# Designing a minibinder for an M10 metallopeptidase domain

A peptidase cleft poses a mixed chemical problem: a binder must satisfy exposed backbone groups while fitting among histidines, charged side chains and hydrophobic patches. The target here is a peptidase M10 metallopeptidase domain-containing protein from Bacillota. All structures and outcomes below are computed rather than measured, and real binding may differ.

Target sequence: MKKSMWKVILTGALLYTAVVLPPASAYTTLGGKYASSTISYIPQGLTANYSLAMADGIAAWNNANVDASFTYTSNVSAANLVLRQDAYGANIGWNARTANKPVMTSGTYTKSDIDFNTSAMDGMTVTARKGTAAHELGHVFGLDHVTDGKQVMSIYGVRTTSVPGPDDIKGVNALY

Starting binder: MINTTKPLTAKAYISDGGPAATIYNDEFVVSFDLMPVPKKEIKARVEKIIKNEFPNVKDYTLEF

Here is the predicted structure of the unmutated complex.
């Protein structure tokens, strides 16, 4: 019986089918994450536009179907995440940044800072500032950048959303 | 600002979707929401960020 030759043909067709699978519009990760799925935060010196951006970005993630969340704390020394703003300059080349500490690419975060650059972000719409805040909060979870503009982890000029997309949600759920 | 003298690695991805910058060493990882720039300008943009944000760093590696 030549049934093994038919299995080889079917295996070949299956491998062809696997190659045709949609590209992974996947998340990327920084390599670290928080030990807890609840991340405490406190704003420090945010003006009205940036307090709104923070609140909108926090709500975007907390209302997403992710297995992690952000929770306000009034204790700055105990907070995991501190959100700040300053006029860093329009020519510095970035809108916002997130620093996660004290980890290498495979470690556990204990502290994060978000810095909003008001020089760059004052000219944004309310929706664009929300999108930038949600993007930075994705970094706090441990997500890195992607190229798909339907994901909040795409960059400002590419991003077409102000809330987590499906791959952003998959990424947080894979980490937490 | 993160004050470090340790060497840095900067991932500066160039794609059709635009630039991404993630800068790290064994103490931290810092990720940036960038303004889009042409592919030719991504290296200069990332080097400017390194000089402004990590002024005490002498050694760094760029990954593209």
């Amino acid at each position: 019986m030549k049934k093994s030759m038919w299995k080889v043909i079917l295996t070949g067709a299956l491998l062809y089918t696997a190659v045709v699978l949609p590209p992974a519009s996947a998340y990327t990760t920084l390599g670290g994450k928080y030990a807890s799925s609840t991340i405490s935060y406190i704003p420090q010196g945010l003006t009205a536009n940036y307090s709104l951006a923070m609140a909108d970005g926090i709500a975007a993630w907390n209302n997403a179907n992710v297995d992690a969340s952000f929770t306000y704390t009034s204790n700055v020394s105990a907070a995991n995440l501190v959100l700040r703003q300053d006029a860093y300059g329009a020519n510095i080349g970035w809108n916002a940044r997130t620093a996660n500490k004290p980890v290498m690419t495979s470690g556990t975060y204990t502290k994060s800072d978000i810095d909003f650059n008001t020089s760059a972000m004052d000219g944004m719409t309310v929706t664009a500032r929300k999108g930038t805040a949600a993007h930075e909060l994705g970094h706090v979870f441990g997500l890195d950048h992607v190229t798909d503009g339907k994901q909040v982890m795409s960059i400002y000029g590419v991003r077409t959303t102000s809330v987590p997309g499906p791959d952003d949600i998959k990424g947080v759920n894979a980490l937490y | 600002m993160i004050n470090t003298t340790k060497p840095l690695t900067a991932k500066a991805y160039i794609s059709d979707g635009g630039p991404a910058a993630t800068i790290y060493n064994d103490e931290f990882v810092v990720s940036f929401d960038l303004m889009p720039v042409p592919k030719k300008e991504i290296k200069a943009r990332v080097e400017k960020i390194i000089k402004n944000e990590f002024p005490n760093v002498k050694d760094y590696t760029l990954e593209f």

The 64-residue binder pairs its third strand with a target strand and rests its helix against the target's Trp94. Residues numbered above 64 belong to the target, as does Leu30; all others are the binder's. Each step mutates the incumbent, the best design so far.

1. Alanine 21 to serine and methionine 35 to tyrosine alter a strand residue grazing His145 and a loop residue grazing Gly93 and Asn95. The short version of the prediction: likely far worse binding. No reliable pose emerges, and such faint original contacts do not explain why.

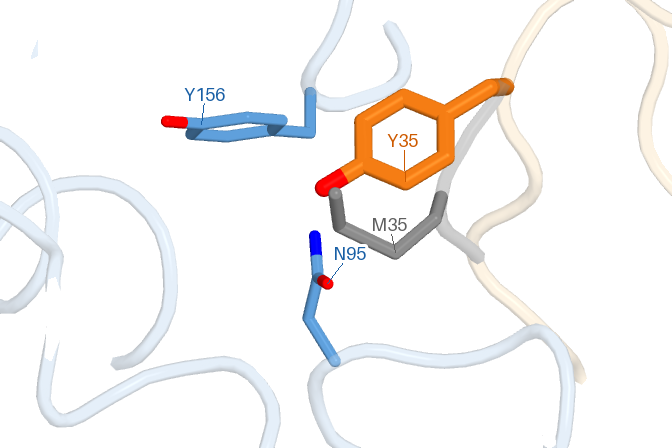
Methionine 35 to tyrosine, with the old side chain gray, the new one orange, and target Asn95 and Tyr156 blue. Throughout, dashed lines are the polar contacts of just the one model drawn; the description keeps to bonds found in a majority of the models.

2. Glutamate 27 to methionine changes a loop residue whose backbone bonds to Val103, and leucine 34 to valine shortens a side chain lying against Trp94. The variant is predicted to bind the target worse. Both new residues only brush their partners, and Phe32 and Arg45 lose hydrogen bonds. Valine may reach too little of Trp94.

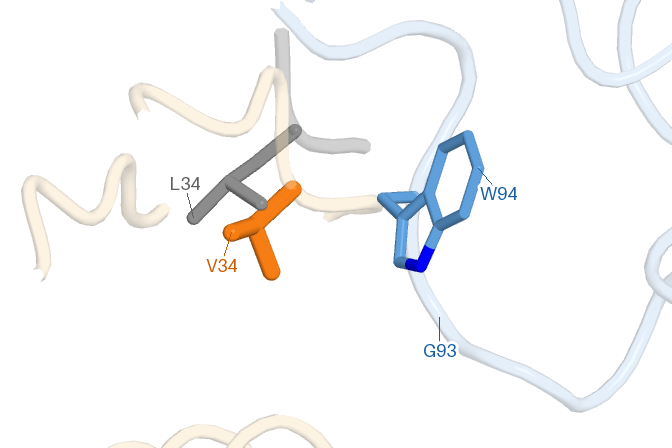
Leucine 34 to valine, beside target Gly93 and Trp94.

3. Phenylalanine 28 to threonine and serine 31 to glutamate both fall in the third strand. Phe28 skims Asn100, Lys101 and Val103, while Ser31 pairs with the Thr98 backbone and sits against His139. The resulting design is modelled as a much looser binder than the incumbent. Its placement is uncertain, perhaps because glutamate is too large for the space beside His139.

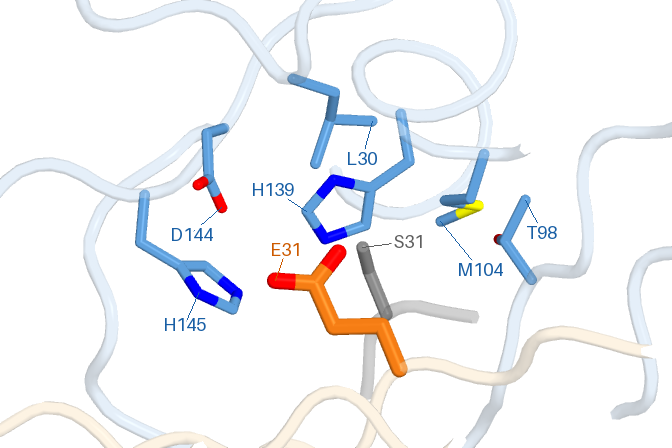
Serine 31 to glutamate, with target Thr98, His139, Asp144 and His145.

4. Tyrosine 24 to phenylalanine, methionine 35 to valine and isoleucine 49 to phenylalanine come together. Tyr24 has no lasting contact, Met35 grazes Gly93 and Asn95, and Ile49 presses on Trp94 from the helix. Against the target, these make for a far worse predicted binder. No dependable complex forms; a rigid ring at position 49 might crowd Trp94.

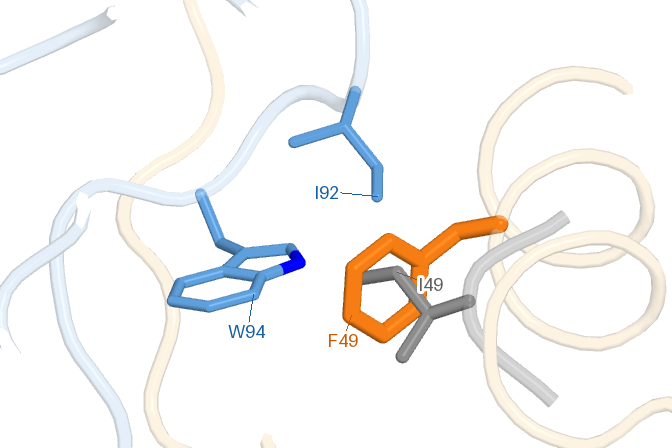
Isoleucine 49 to phenylalanine, near target Ile92 and Trp94.

5. Glutamate 27 to lysine alters the backbone partner of Val103. Glutamate 53 to proline replaces a helix residue that lies against Trp94, hydrogen-bonds to it and forms a salt bridge with Arg97. In silico, affinity declines sharply relative to the incumbent. The pose is unresolved. Proline cannot make those polar contacts and may also distort the helix.

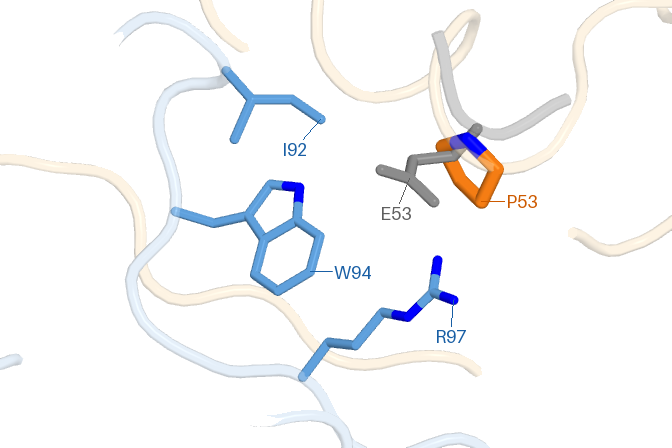
Glutamate 53 to proline, overlaid on the earlier pose with target Ile92, Trp94 and Arg97.

6. Aspartate 26 to threonine changes a loop residue brushing Val103 and Met104, and serine 31 to aspartate changes the neighbor of Thr98 and His139. The modelled variant performs far worse than the incumbent. It finds no convincing pose, and as in step 3, added size and charge at position 31 are plausible causes.

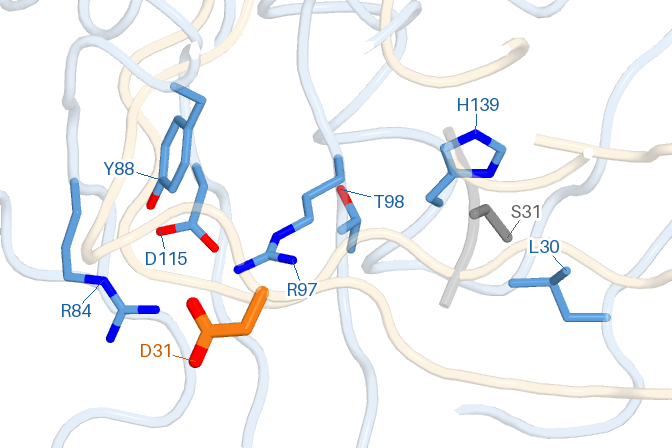
Serine 31 to aspartate, overlaid on the earlier pose with target Arg97, Thr98 and His139.

7. Serine 31 to asparagine and leucine 34 to histidine replace the strand residues resting on His139 and Trp94, respectively. In short, much weaker binding is expected. The binder cannot be placed reliably. Asparagine is neutral, so size could be the trouble at position 31, though His34 may also contribute.

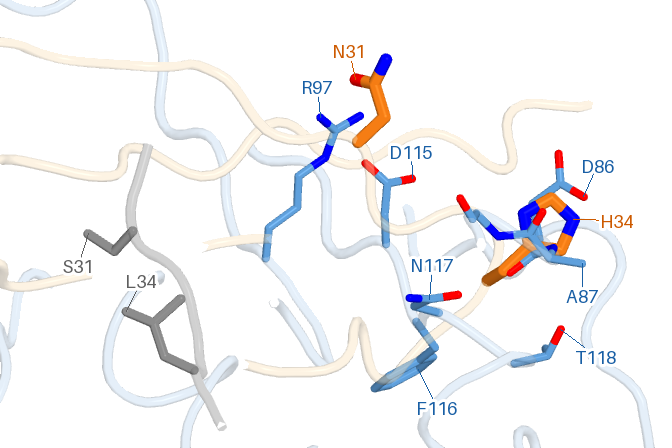
Serine 31 to asparagine and leucine 34 to histidine, overlaid on the earlier pose with target Tyr88, Arg97 and Asp115.

8. The mutations are methionine 1 to tyrosine, threonine 22 to histidine and proline 36 to aspartate. Met1 lies on Tyr88 and Arg97, Thr22 hydrogen-bonds to Asp144, and Pro36 skims Gly157. By prediction, this variant binds far worse. With no trustworthy pose, disruption of the Asp144 bond is only one possible reason.

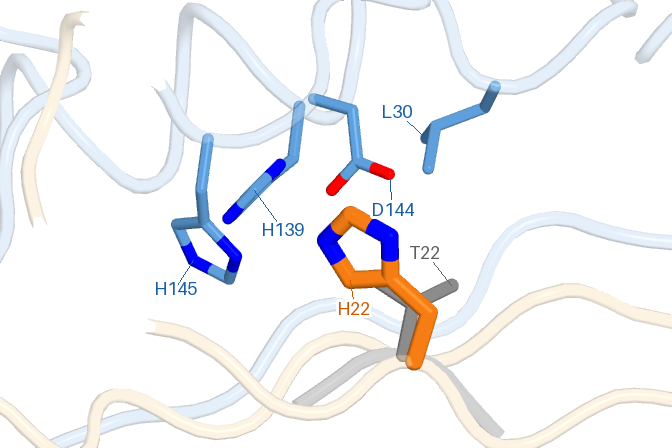
Threonine 22 to histidine, overlaid on the earlier pose with target Leu30, His139, Asp144 and His145.

9. Proline 19 to valine changes a second-strand residue grazing Ile155, and serine 31 to alanine removes a hydroxyl beside His139. The result is computed to be a much tighter binder, and it becomes the incumbent. Val19 still only grazes Ile155, and Ala31 keeps the Thr98 and His139 contacts. Asp33 settles against Ala96 and Pro36 against Tyr156, although hydrogen bonds to His145 and Tyr156 disappear. A small nonpolar group probably suits the spot beside His139, but neither mutation is tested alone.

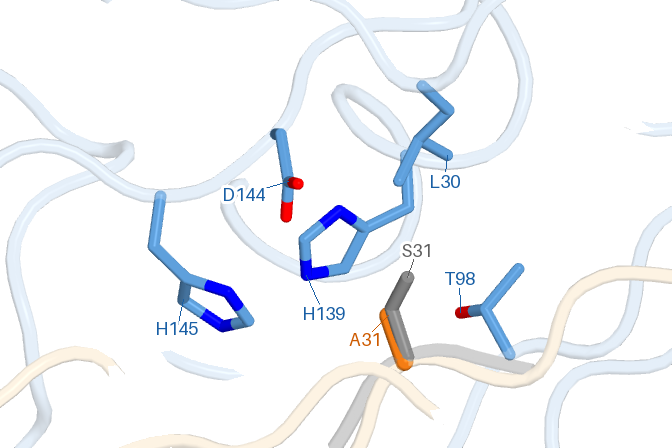
Serine 31 to alanine, with target Leu30, Thr98 and His139.

10. Lysine 11 to glutamine, aspartate 33 to asparagine and leucine 34 to isoleucine replace residues that salt-bridge to Asp144, salt-bridge to Arg97's fellow arginine Arg159, and lean on Trp94, respectively. They make for a far worse binder in the model. Asn33 keeps the backbone pairing with Asn95 and Ala96, but both bridges vanish, Ile34 makes only glancing contacts, and Met35 loses its packing. The missing charge pairs likely matter.

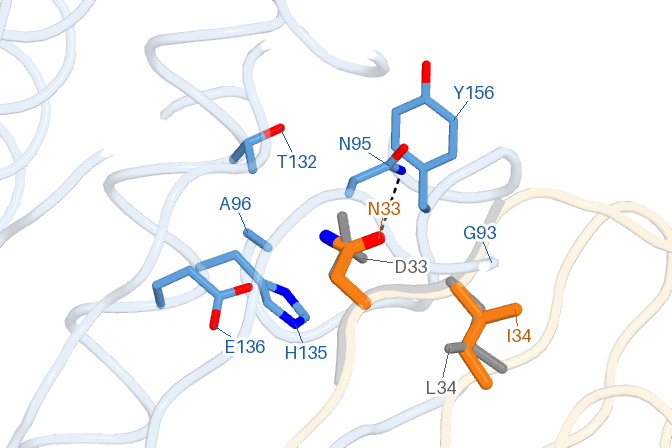
Aspartate 33 to asparagine and leucine 34 to isoleucine, with target Gly93, Asn95, Ala96 and Tyr156.

11. Alanine 20 to arginine enlarges a strand residue sitting on His145, and aspartate 26 to glutamate lengthens one brushing Pro102 and Val103. Computed affinity falls steeply. Glu26 scarcely reaches the target, while Arg20 hydrogen-bonds to His135 and the backbone of Ser154 through Tyr156. Asp33 loses its bridge to Arg159, suggesting that arginine gains its contacts at the expense of better ones.

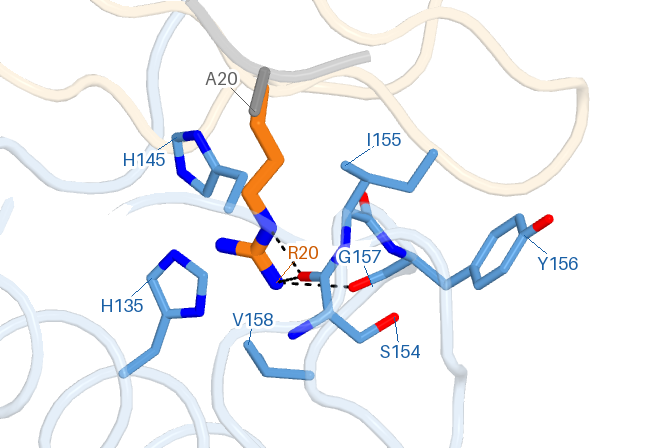
Alanine 20 to arginine, among target His135, His145, Ser154, Ile155 and Tyr156.

12. Glycine 17 to lysine and phenylalanine 28 to histidine alter light contacts, the first with Tyr156 through Val158 and the second with Asn100 through Met104. The variant performs better in prediction and takes over as incumbent. Both new side chains stay peripheral. Thr22 now meets target Leu30 and Val29 trades Tyr109 for Pro102, while Val30 leaves Arg97 and Asp33 loses a hydrogen bond to Asn95. These exchanges do not clearly explain the gain.

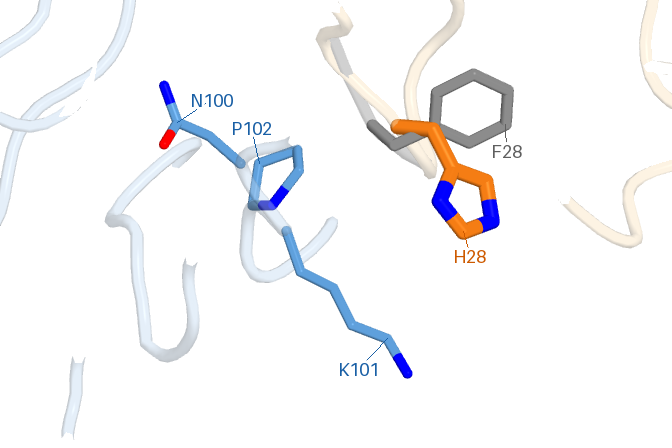
Phenylalanine 28 to histidine, beside target Asn100, Lys101 and Pro102.

13. This step combines tyrosine 13 to lysine, alanine 31 to lysine and aspartate 33 to serine. Tyr13 hydrogen-bonds to Asp144 and covers His145 and Ile155, Ala31 abuts His139, and Asp33 bridges to Arg159. The short version: far worse predicted binding. No credible pose remains, plausibly because lysine overfills position 31 while two polar anchors are removed.

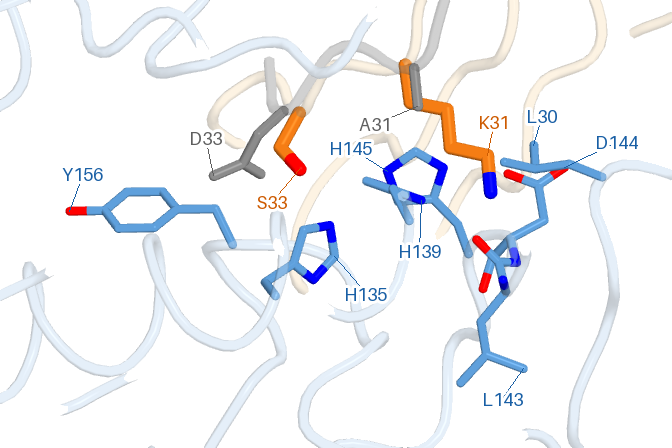
Alanine 31 to lysine and aspartate 33 to serine, overlaid on the earlier pose with target His135, His139 and His145.

14. Lysine 17 to glutamate, glutamate 27 to tryptophan and aspartate 33 to tyrosine replace loop residues lightly touching the Gly157 and Lys101 regions, plus the partner of Arg159. The variant is expected to bind far worse. Glu17 meets Tyr156, Trp27 meets Met104, and Tyr33 lies against Thr132, Gly157 and Arg159. Extra packing apparently cannot replace the salt bridge.

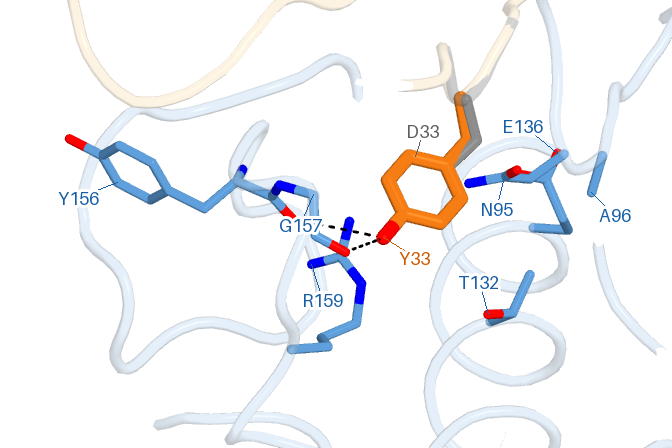
Aspartate 33 to tyrosine, with target Asn95, Thr132, Gly157 and Arg159.

15. Aspartate 33 to asparagine neutralizes a residue near both Arg159 and the like-charged Glu136. Methionine 35 to leucine replaces a side chain nestled among Ala90, Gly93, Trp94 and Ala120. The modelled result is a much looser binder than the incumbent. Asn33 hydrogen-bonds to His135 and Glu136, and Leu35 retains only the backbone bond to Gly93. Lost charge pairing and packing seem to outweigh any relief of repulsion.

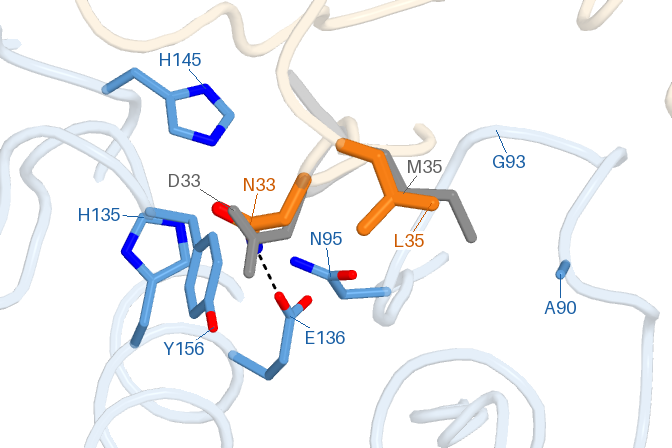
Aspartate 33 to asparagine and methionine 35 to leucine, with target Ala90, Gly93, His135 and Glu136.

16. Valine 29 to phenylalanine accompanies aspartate 33 to asparagine. Val29 touches target Leu30 and Pro102 and pairs with the Asn100 backbone, while Asp33 holds Arg159. The pair makes for a far worse binder, as computed. Phe29 gives up those contacts for Met104, and Asn33 rests on His135 without the bridge. The larger ring may loosen one end of the strand pairing.

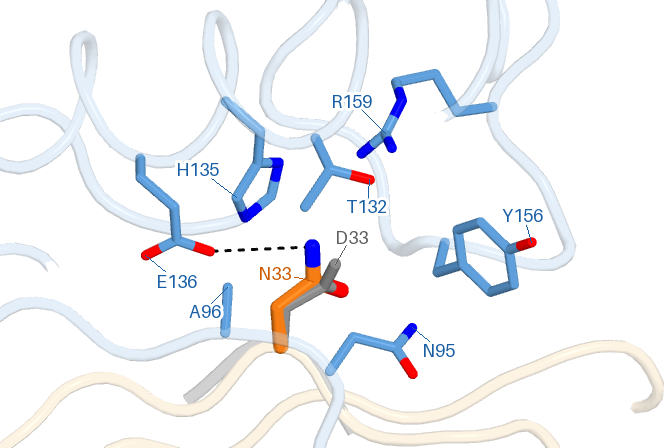
Aspartate 33 to asparagine, with target Asn95, Ala96, His135 and Arg159.

17. Alanine 20 to isoleucine, threonine 22 to valine and leucine 34 to lysine alter contacts with His145, Asp144 and Trp94, respectively. In silico, affinity drops far below the incumbent's. The pose shifts: Ile20 has no lasting contact, Val22 keeps target Leu30 but loses the Asp144 bond, and Lys34 turns to Tyr156. Bulk at position 20 and the missing hydroxyl could both unseat the sheet.

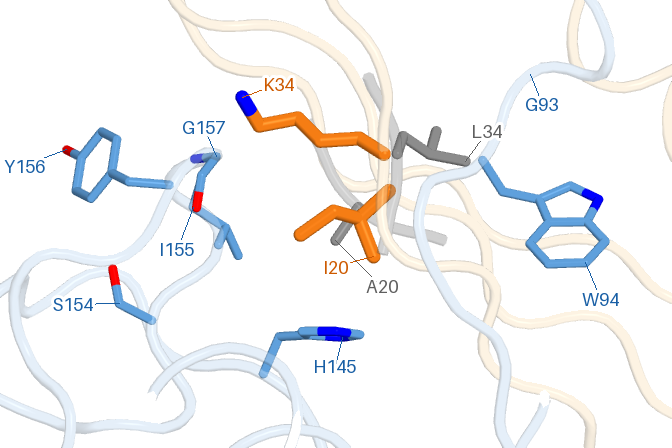
Leucine 34 to lysine and alanine 20 to isoleucine, with target Trp94, His145 and Tyr156.

18. Serine 15 to threonine, valine 19 to alanine and histidine 28 to asparagine change lightly engaged strand residues. Ser15 skims Thr147, Ile155 and Val158, Val19 skims Ile155, and His28 skims Asn100 and Pro102. The variant is predicted to perform better than the incumbent and replaces it. Thr15 rests against Thr147 and Ile155, Asn28 hydrogen-bonds to Lys101, and Ala19 stays marginal. Leu34 exchanges its Trp94 contact for a backbone hydrogen bond to Asn95. The added methyl and new bonds may share the credit.

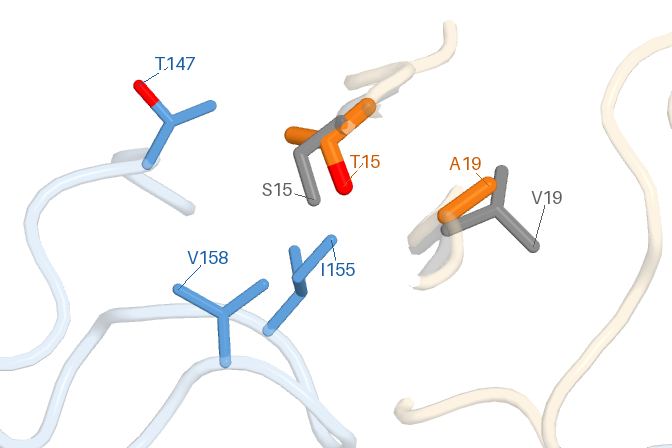
Serine 15 to threonine and valine 19 to alanine, with target Thr147, Ile155 and Val158.

The best design comes from steps 9, 12 and 18, and differs from the start by Thr15, Lys17, Ala19, Asn28 and Ala31. It is predicted to bind far better than the start, with a confidently modelled interface.

Final binder: MINTTKPLTAKAYITDKGAAATIYNDENVVAFDLMPVPKKEIKARVEKIIKNEFPNVKDYTLEF

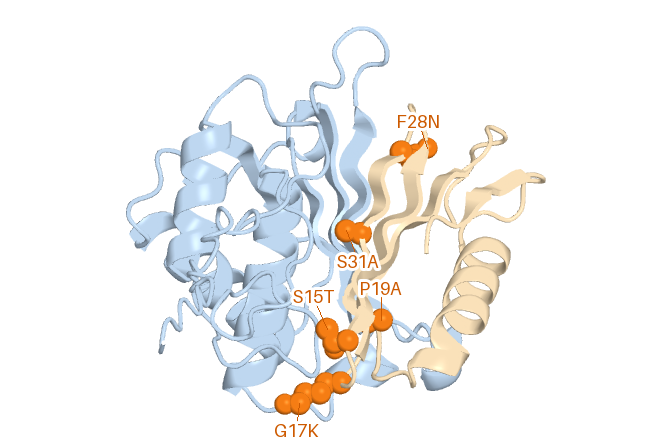
The final complex, with the target pale blue, the binder pale orange and side chains that differ from the start as orange spheres.

The predictions favor a strand whose backbone pairs with the target at positions 29, 31 and 33. They prefer compact valine at 29, small alanine at 31 against His139, and aspartate at 33 for Arg159, despite nearby Glu136. Around Trp94, the favored design places hydrophobic Phe32, Met35 and Ile49, with Glu53 also bridging to Arg97. Across the cleft, Lys11, Tyr13 and Thr22 give Asp144 a positive charge and hydrogen bonds, while small Thr15 and Ala20 fit against Ile155 and its neighbors.

Because mutations always come in groups, single-position preferences remain inferences. Within that limit, the predictions disfavor anything larger than serine at 31, loss of the negative charge at 33, bulk at 20, and the replacements tried for Leu34 and Met35, even where new contacts appear.